Substitutions in a nanobody against a PhoU domain-containing protein

The target, a PhoU domain-containing protein from Candidatus Cloacimonadota: MLKELIKLFKKSNLYKEAHQDACVMLNRANNMFDNASAKLRGRDIPHPDIDIFYEERKVDKTERAVRKKVLIHLSATGALDTPGAIILIGIVIDIERVGDYTTNILELARAAHKKLNAGILEHELTNIELEIEHLFDVVSKAFEEYDKDLAESVINKKLTGRCEILLHQLMTEDIGLSAQNAVVAALYIRYLKRIAAHLLNIATSLVQPFEKVRFMPESETVKYNQKKERE

The starting nanobody: QVQLVESGGGLVQAGGSLRLSCAASGFSSDVWRMEWYRQAPGKEREGVLGISLFGHGTRYADSVKGRFTISRDNAKNTVYLQMNSLKPEDTAVYYCNVHYLSDDGYFSQYWGQGTQVTVSA

The two are predicted to dock like this:
Amino acid sequence: MLKELIKLFKKSNLYKEAHQDACVMLNRANNMFDNASAKLRGRDIPHPDIDIFYEERKVDKTERAVRKKVLIHLSATGALDTPGAIILIGIVIDIERVGDYTTNILELARAAHKKLNAGILEHELTNIELEIEHLFDVVSKAFEEYDKDLAESVINKKLTGRCEILLHQLMTEDIGLSAQNAVVAALYIRYLKRIAAHLLNIATSLVQPFEKVRFMPESETVKYNQKKERE
Amino acid sequence: QVQLVESGGGLVQAGGSLRLSCAASGFSSDVWRMEWYRQAPGKEREGVLGISLFGHGTRYADSVKGRFTISRDNAKNTVYLQMNSLKPEDTAVYYCNVHYLSDDGYFSQYWGQGTQVTVSA
Repeated sequence: MLKELIKLFKKSNLYKEAHQDACVMLNRANNMFDNASAKLRGRDIPHPDIDIFYEERKVDKTERAVRKKVLIHLSATGALDTPGAIILIGIVIDIERVGDYTTNILELARAAHKKLNAGILEHELTNIELEIEHLFDVVSKAFEEYDKDLAESVINKKLTGRCEILLHQLMTEDIGLSAQNAVVAALYIRYLKRIAAHLLNIATSLVQPFEKVRFMPESETVKYNQKKERE
Repeated sequence: QVQLVESGGGLVQAGGSLRLSCAASGFSSDVWRMEWYRQAPGKEREGVLGISLFGHGTRYADSVKGRFTISRDNAKNTVYLQMNSLKPEDTAVYYCNVHYLSDDGYFSQYWGQGTQVTVSA
């Protein structure tokens, strides 16, 4: 036991390992999103054939492992790494939430009897999906490298506001969808909004001092709704 | 004018290798994702591999994992598909697809004309 503990301390940088684990988690969540959205939408994009519920359990297990490594690291080294550790734990929570929403998308795909087409909203929905795919790539790179400038390039995207517009249209306008298809579309767009919000929060965590980190969308949502109402 | 030029297709025996390339020109500096799709006779088109500008959005179908690799030369705006250990079921027309950010702030796609790959038993 003592010999094994000594070997662990000599061969391990627990914080660096936790960061690497979190990068793997984000890539896993990206693969889960690609699989789940492809199933719901009938899209022909390249995606792995994975068991999303198994993958989500692995994401949850890795989150717990990251928390443990960070706790051990802080216990052994004191408070010097506390700001970085808090940021890393927050990012891992955001990744786990992304994984959860991808399982919701798969459950939606299984409950729907046919592939989702959003009718007149299809062009905007497809573009939102492409933007989320781009956001995964940028955020993954920025997080892997701790690249503040790259993270800053995406934090002002209005992606969650665009989801809100689609949801508002589904609730208030005659889109020409069946009631069942409209419910499926609304739930999907809500899950996309949540995934986008969590990815943007990861980017924000890399740019702002840790005491200022927060979810972005409340102030942006209010400004956007006020502009929309004047139109 | 925007253009995709695919090359490198042909006939090969099972177990052999081919290297496909797709050169993109006329696009803005915002070509962020380049992908390969394939369509076998009588089948629907399917995604094979994709590579993003930063490499973290690399995607692949399970059927080609470990056999196919994708790389890109950003200076030439060119993507390469190295296909090893080819099987008869890999026979298809292979299409290059790029994602780019248009001037209106929307992501758009552009497709190549395709190149035939035939794998004989």

The site is mainly a helical surface from target His123 to Glu144, together with Leu150, Asn30, Asp34 and the loop from Arg43 to Pro48. The binder's CDR2 gathers around target Asp137, CDR1 lies against Glu133 and His134, and CDR3 reaches from Glu124 to His134. Numbering is sequential along each chain and follows no antibody scheme. Nothing here rests on binding measurements, as every structure and effect is a prediction.

Each trial modifies the working design, the best so far, and is compared with it.

Q: What does F54T, in CDR2, do to the starting nanobody?

A: It scores far below the start. Binder Phe54 rests against target Asp137, Val138, Lys141 and Leu150, and its backbone hydrogen-bonds to Asp137. With threonine, no reliable binding arrangement emerges, perhaps because a small polar side chain cannot cover this patch.

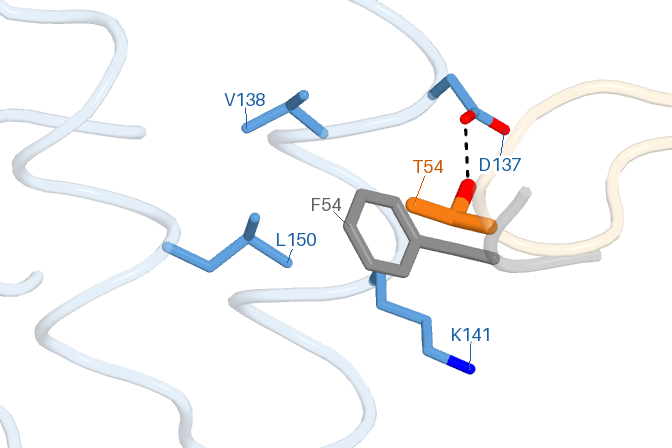
F54T, with the old side chain in gray, the new one in orange, and target Asp137, Val138, Lys141 and Leu150 in blue. Dashes in these pictures mark polar contacts in a single prediction; the text follows the consensus of the predictions, so the two can differ.

Q: How does F54L fare at the same position?

A: The predicted effect is strongly negative. The binder again cannot be placed with confidence. Leucine is nonpolar, so hydrophobicity alone seems unable to replace the flat ring.

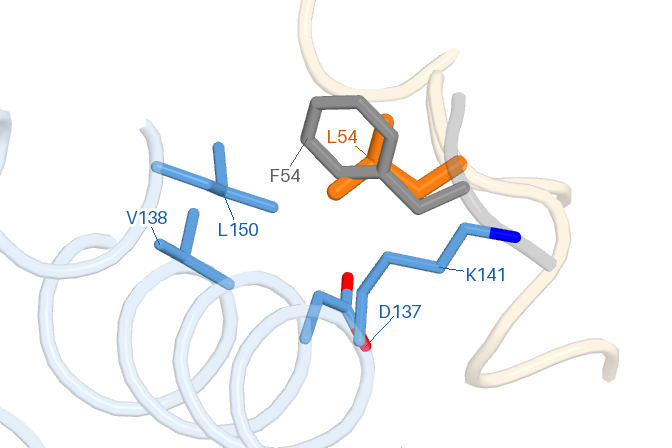
F54L beside target Asp137, Val138, Lys141 and Leu150.

Q: What follows from V48P, in the framework?

A: It is predicted to destabilize the complex greatly. Binder Val48 has no consistent target contact and the variant's placement is uncertain, so contacts offer no explanation. Proline may distort the strand leading into CDR2.

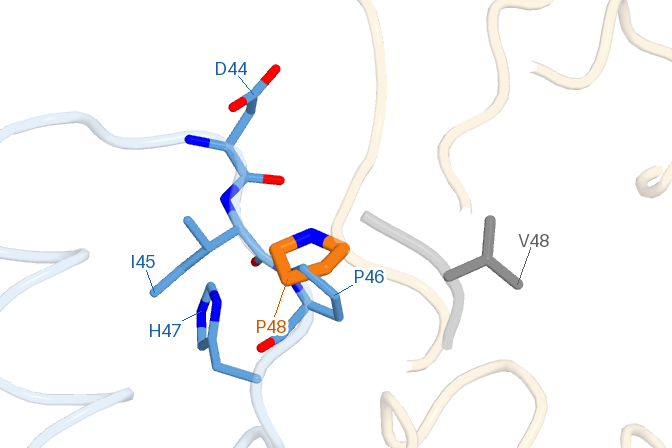
V48P laid onto the earlier design's pose, with target Asp44, Ile45, Pro46 and His47.

Q: How does the CDR2 pair L53I+F54M compare?

A: It scores far below the working design. Binder Leu53 only grazes target Asp137, whereas Phe54 makes broad contact, and the variant has no dependable pose. Losing the ring is a plausible cause, but the two substitutions are not separated.

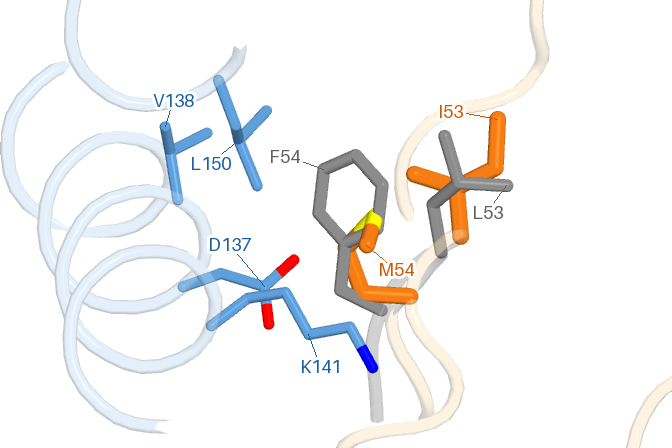
L53I+F54M laid onto the earlier design's pose, with target Asp137, Val138, Lys141 and Leu150.

Q: What is the effect of S52G+L53P, also in CDR2?

A: The predicted effect is large and negative. Binder Ser52 touches and hydrogen-bonds to target Asp137, with Leu53 alongside, but the variant finds no convincing fit. Glycine removes the hydroxyl and proline constrains the backbone, and either could upset the loop.

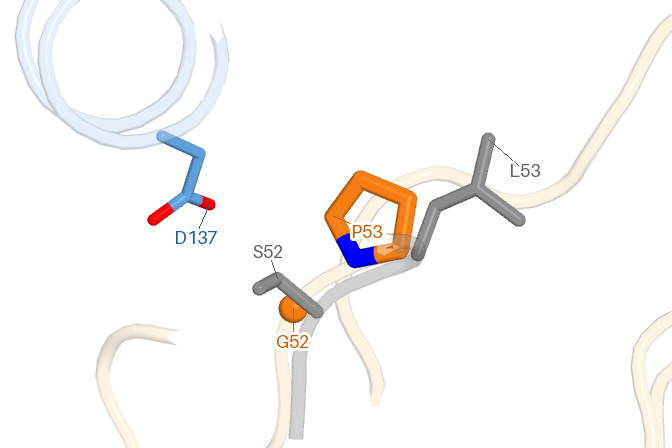
S52G+L53P beside target Asp137.

Q: What happens with S52N+F107D, spanning CDR2 and CDR3?

A: This pair is predicted to destabilize the complex severely. Binder Phe107 lies against target Leu130, Glu131 and His134, with a backbone hydrogen bond to Asn127. Neither new residue keeps a lasting contact, the binder shifts, and its His56 leaves target Asp137 and Ser140. Aspartate probably suits this acidic surface poorly, though Asn52 may share the blame.

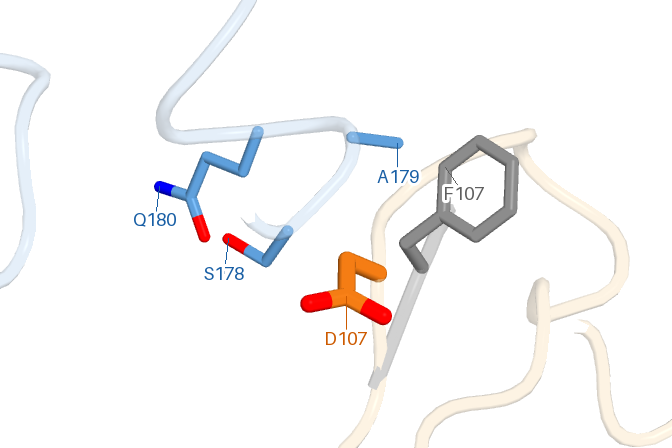
F107D, with the old binder laid onto the new pose, and target Ser178, Ala179 and Gln180.

Q: Where does G50K+F54V, within CDR2, stand?

A: It scores far below the working design. Binder Lys50 forms a new salt bridge with target Asp34. Val54 touches target Val138 and hydrogen-bonds through its backbone to Lys141, but lacks the old contacts with Asp137 and Leu150. Binder His56 also loses its hydrogen bonds to Asp137 and Glu144. A new salt bridge can thus accompany an overall loss.

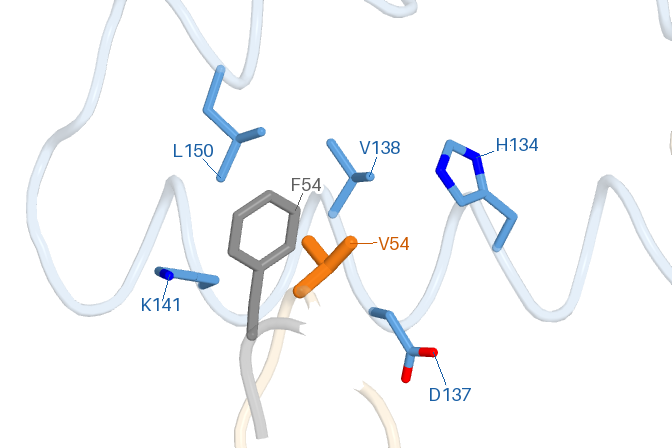
F54V with target His134, Asp137, Val138, Lys141 and Leu150.

Q: What does G50A, in CDR2, do alone?

A: It is predicted to stabilize the complex, and is carried forward. Binder Gly50 has no regular partner, while alanine brushes target Ile45. Binder Glu35 now meets Ile45 too, and Gly55 gains a backbone hydrogen bond to target Asp137. Binder Arg59 settles against target Asp34, giving up Pro46 and its salt bridge with Glu133. The methyl group may help mainly by steadying its surroundings.

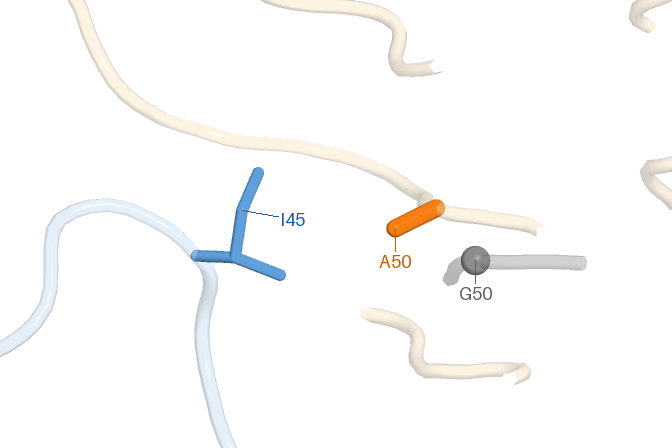
G50A beside target Ile45.

Q: With Ala50 in place, how does F54I fare?

A: The predicted effect is negative. Isoleucine still touches target Asp137, Val138 and Lys141, but misses Leu150, and the backbone hydrogen bond moves from Asp137 to Lys141. The pose shifts, giving binder Arg33 a salt bridge with Asp137 while Leu53 loses its backbone bond to that residue. A branched chain again seems a poor substitute for the ring.

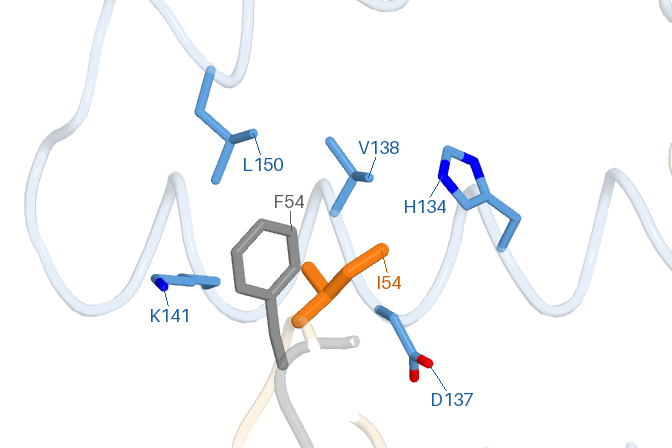
F54I with target His134, Asp137, Val138, Lys141 and Leu150.

Q: What comes of D30E+H99Y, in CDR1 and CDR3?

A: The variant scores above the working design and replaces it, retaining Ala50. Binder Asp30 has no persistent contact, but the longer glutamate hydrogen-bonds to target His134. Tyr99 rests on target Leu130, as histidine does, perhaps covering it better. Binder Trp32 also gains a hydrogen bond to target Asp137. Neither substitution can be credited alone.

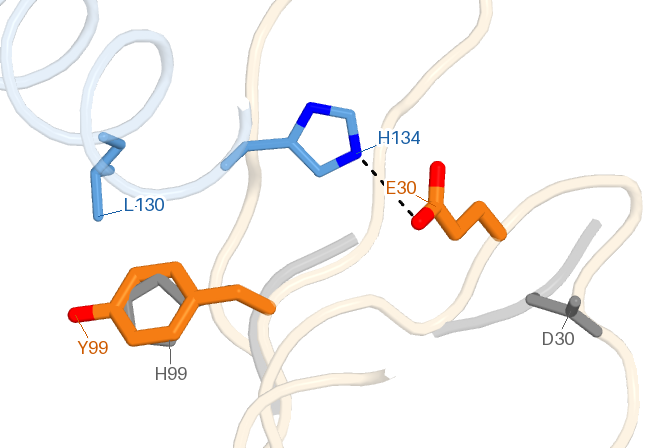
D30E+H99Y with target Leu130 and His134.

Q: How does L53H+F107Y, in CDR2 and CDR3, compare?

A: It is predicted to destabilize the complex. Both positions keep their backbone hydrogen bonds, and Tyr107 still meets target Leu130 and Glu131, but a hydrogen bond replaces the packing against His134. Binder Tyr60 gains a backbone bond to target Pro46, while Trp32 loses its bond to target Asp137, and contacts with Asp44 and Ile45 are lost. Added polarity at either position could be responsible.

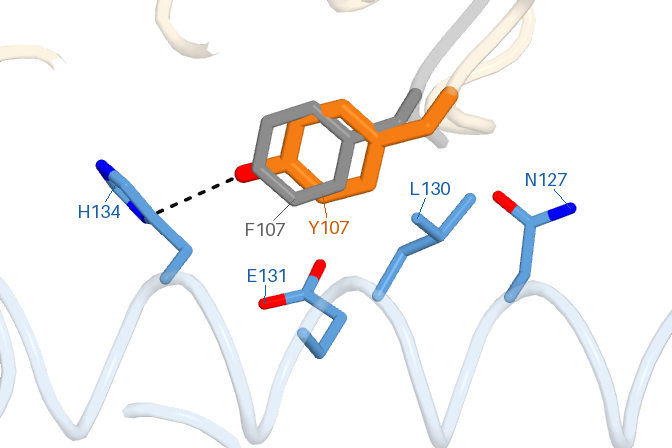
F107Y with target Asn127, Leu130, Glu131 and His134.

Q: What is the result of L53A, in CDR2?

A: This variant scores below the working design. Binder Leu53 hydrogen-bonds through its backbone to target Asp137, which alanine only skims. Since alanine has the same backbone groups, the larger side chain probably helps position the loop.

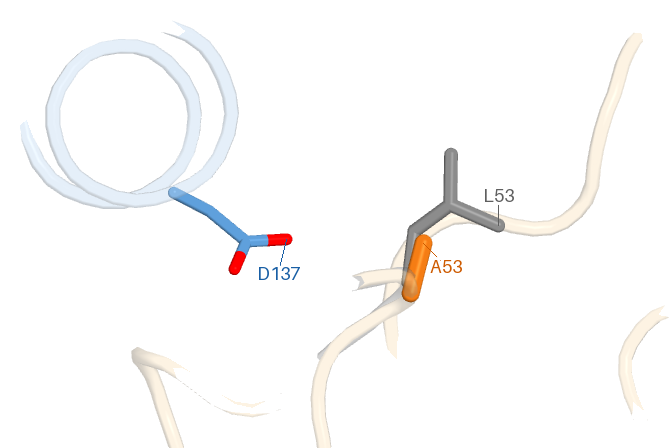
L53A beside target Asp137.

Q: What does the CDR2 pair S52T+F54Y do?

A: The predicted effect is about neutral, and the working design stays. Thr52 retains a hydroxyl and the hydrogen bond to target Asp137. Tyr54 reproduces phenylalanine's contacts, including target Leu150, which suggests that the ring is the feature that matters.

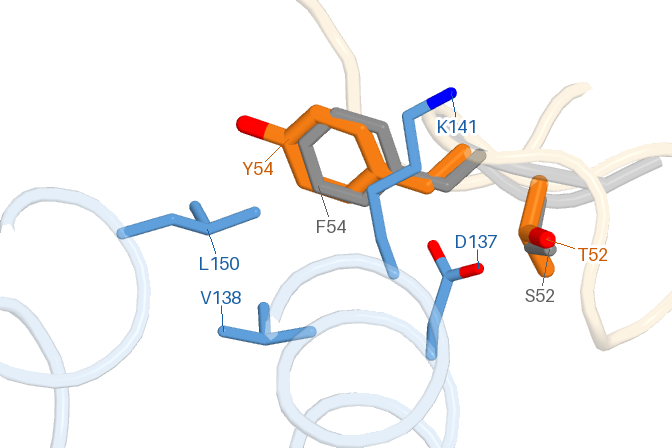
S52T+F54Y with target Asp137, Val138, Lys141 and Leu150.

Q: How does F54Y+S108D, in CDR2 and CDR3, fare?

A: It scores roughly level with the working design and is not kept. Tyr54 again preserves the ring's contacts, and neither serine nor aspartate at binder position 108 engages the target consistently.

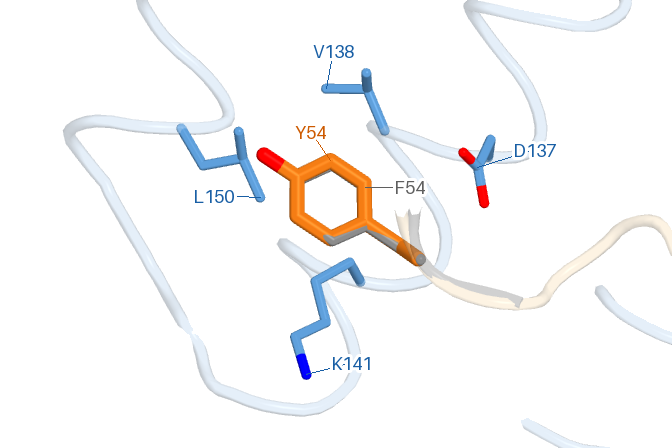
F54Y with target Asp137, Val138, Lys141 and Leu150.

Q: What follows from L53V+F107M, in CDR2 and CDR3?

A: The predicted effect is strongly negative. Both backbone hydrogen bonds survive, and Met107 touches target Leu130, but the ring's contacts with Glu131 and His134 are gone. Binder Trp32 meets Glu131 instead of Glu133 and loses its bond to Asp137. A flexible chain may cover this helix less well than a ring, although Val53 could also contribute.

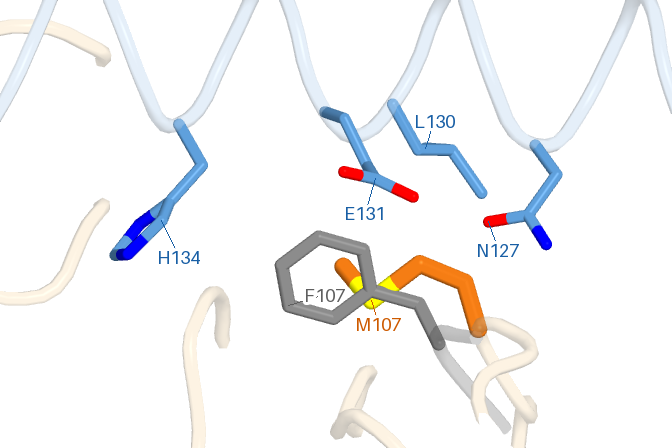
F107M with target Asn127, Leu130, Glu131 and His134.

The best design overall carries D30E+G50A+H99Y, scores above the start and has a confidently predicted interface.

Its sequence: QVQLVESGGGLVQAGGSLRLSCAASGFSSEVWRMEWYRQAPGKEREGVLAISLFGHGTRYADSVKGRFTISRDNAKNTVYLQMNSLKPEDTAVYYCNVYYLSDDGYFSQYWGQGTQVTVSA

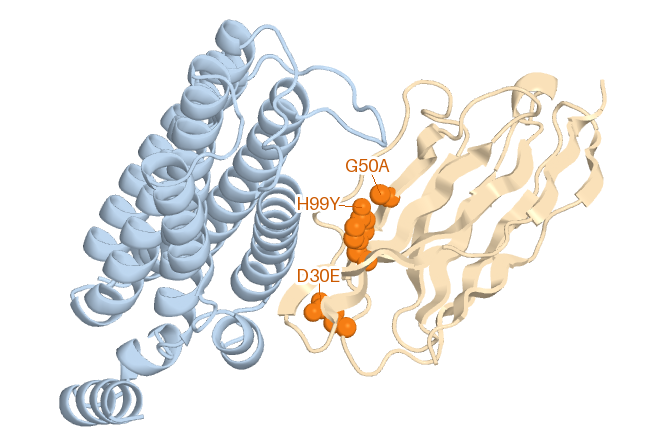
The final complex, with the target in pale blue, the binder in pale orange and the side chains of D30E+G50A+H99Y as orange spheres.

The predictions favor a binder that surrounds target Asp137 with hydrogen bonds, here from Trp32, Ser52, Leu53, Phe54 and His56. Binder position 52 suits a small hydroxyl side chain, and 53 does best with leucine. Position 54 calls for an aromatic ring, phenylalanine or tyrosine, spanning target Val138, Lys141 and Leu150. At 107, phenylalanine against target Leu130, Glu131 and His134 is preferred, though its replacements appear only in pairs. Binder Arg33 and Arg59 supply positive partners for target Glu133, and Arg59 also pairs with Asp34.

The predictions also favor alanine at binder position 50, and Glu30 together with Tyr99. They disfavor nonaromatic residues at 54, alanine at 53, proline at 48, and combinations that gain a polar contact while giving up established packing and bonds to target Asp137.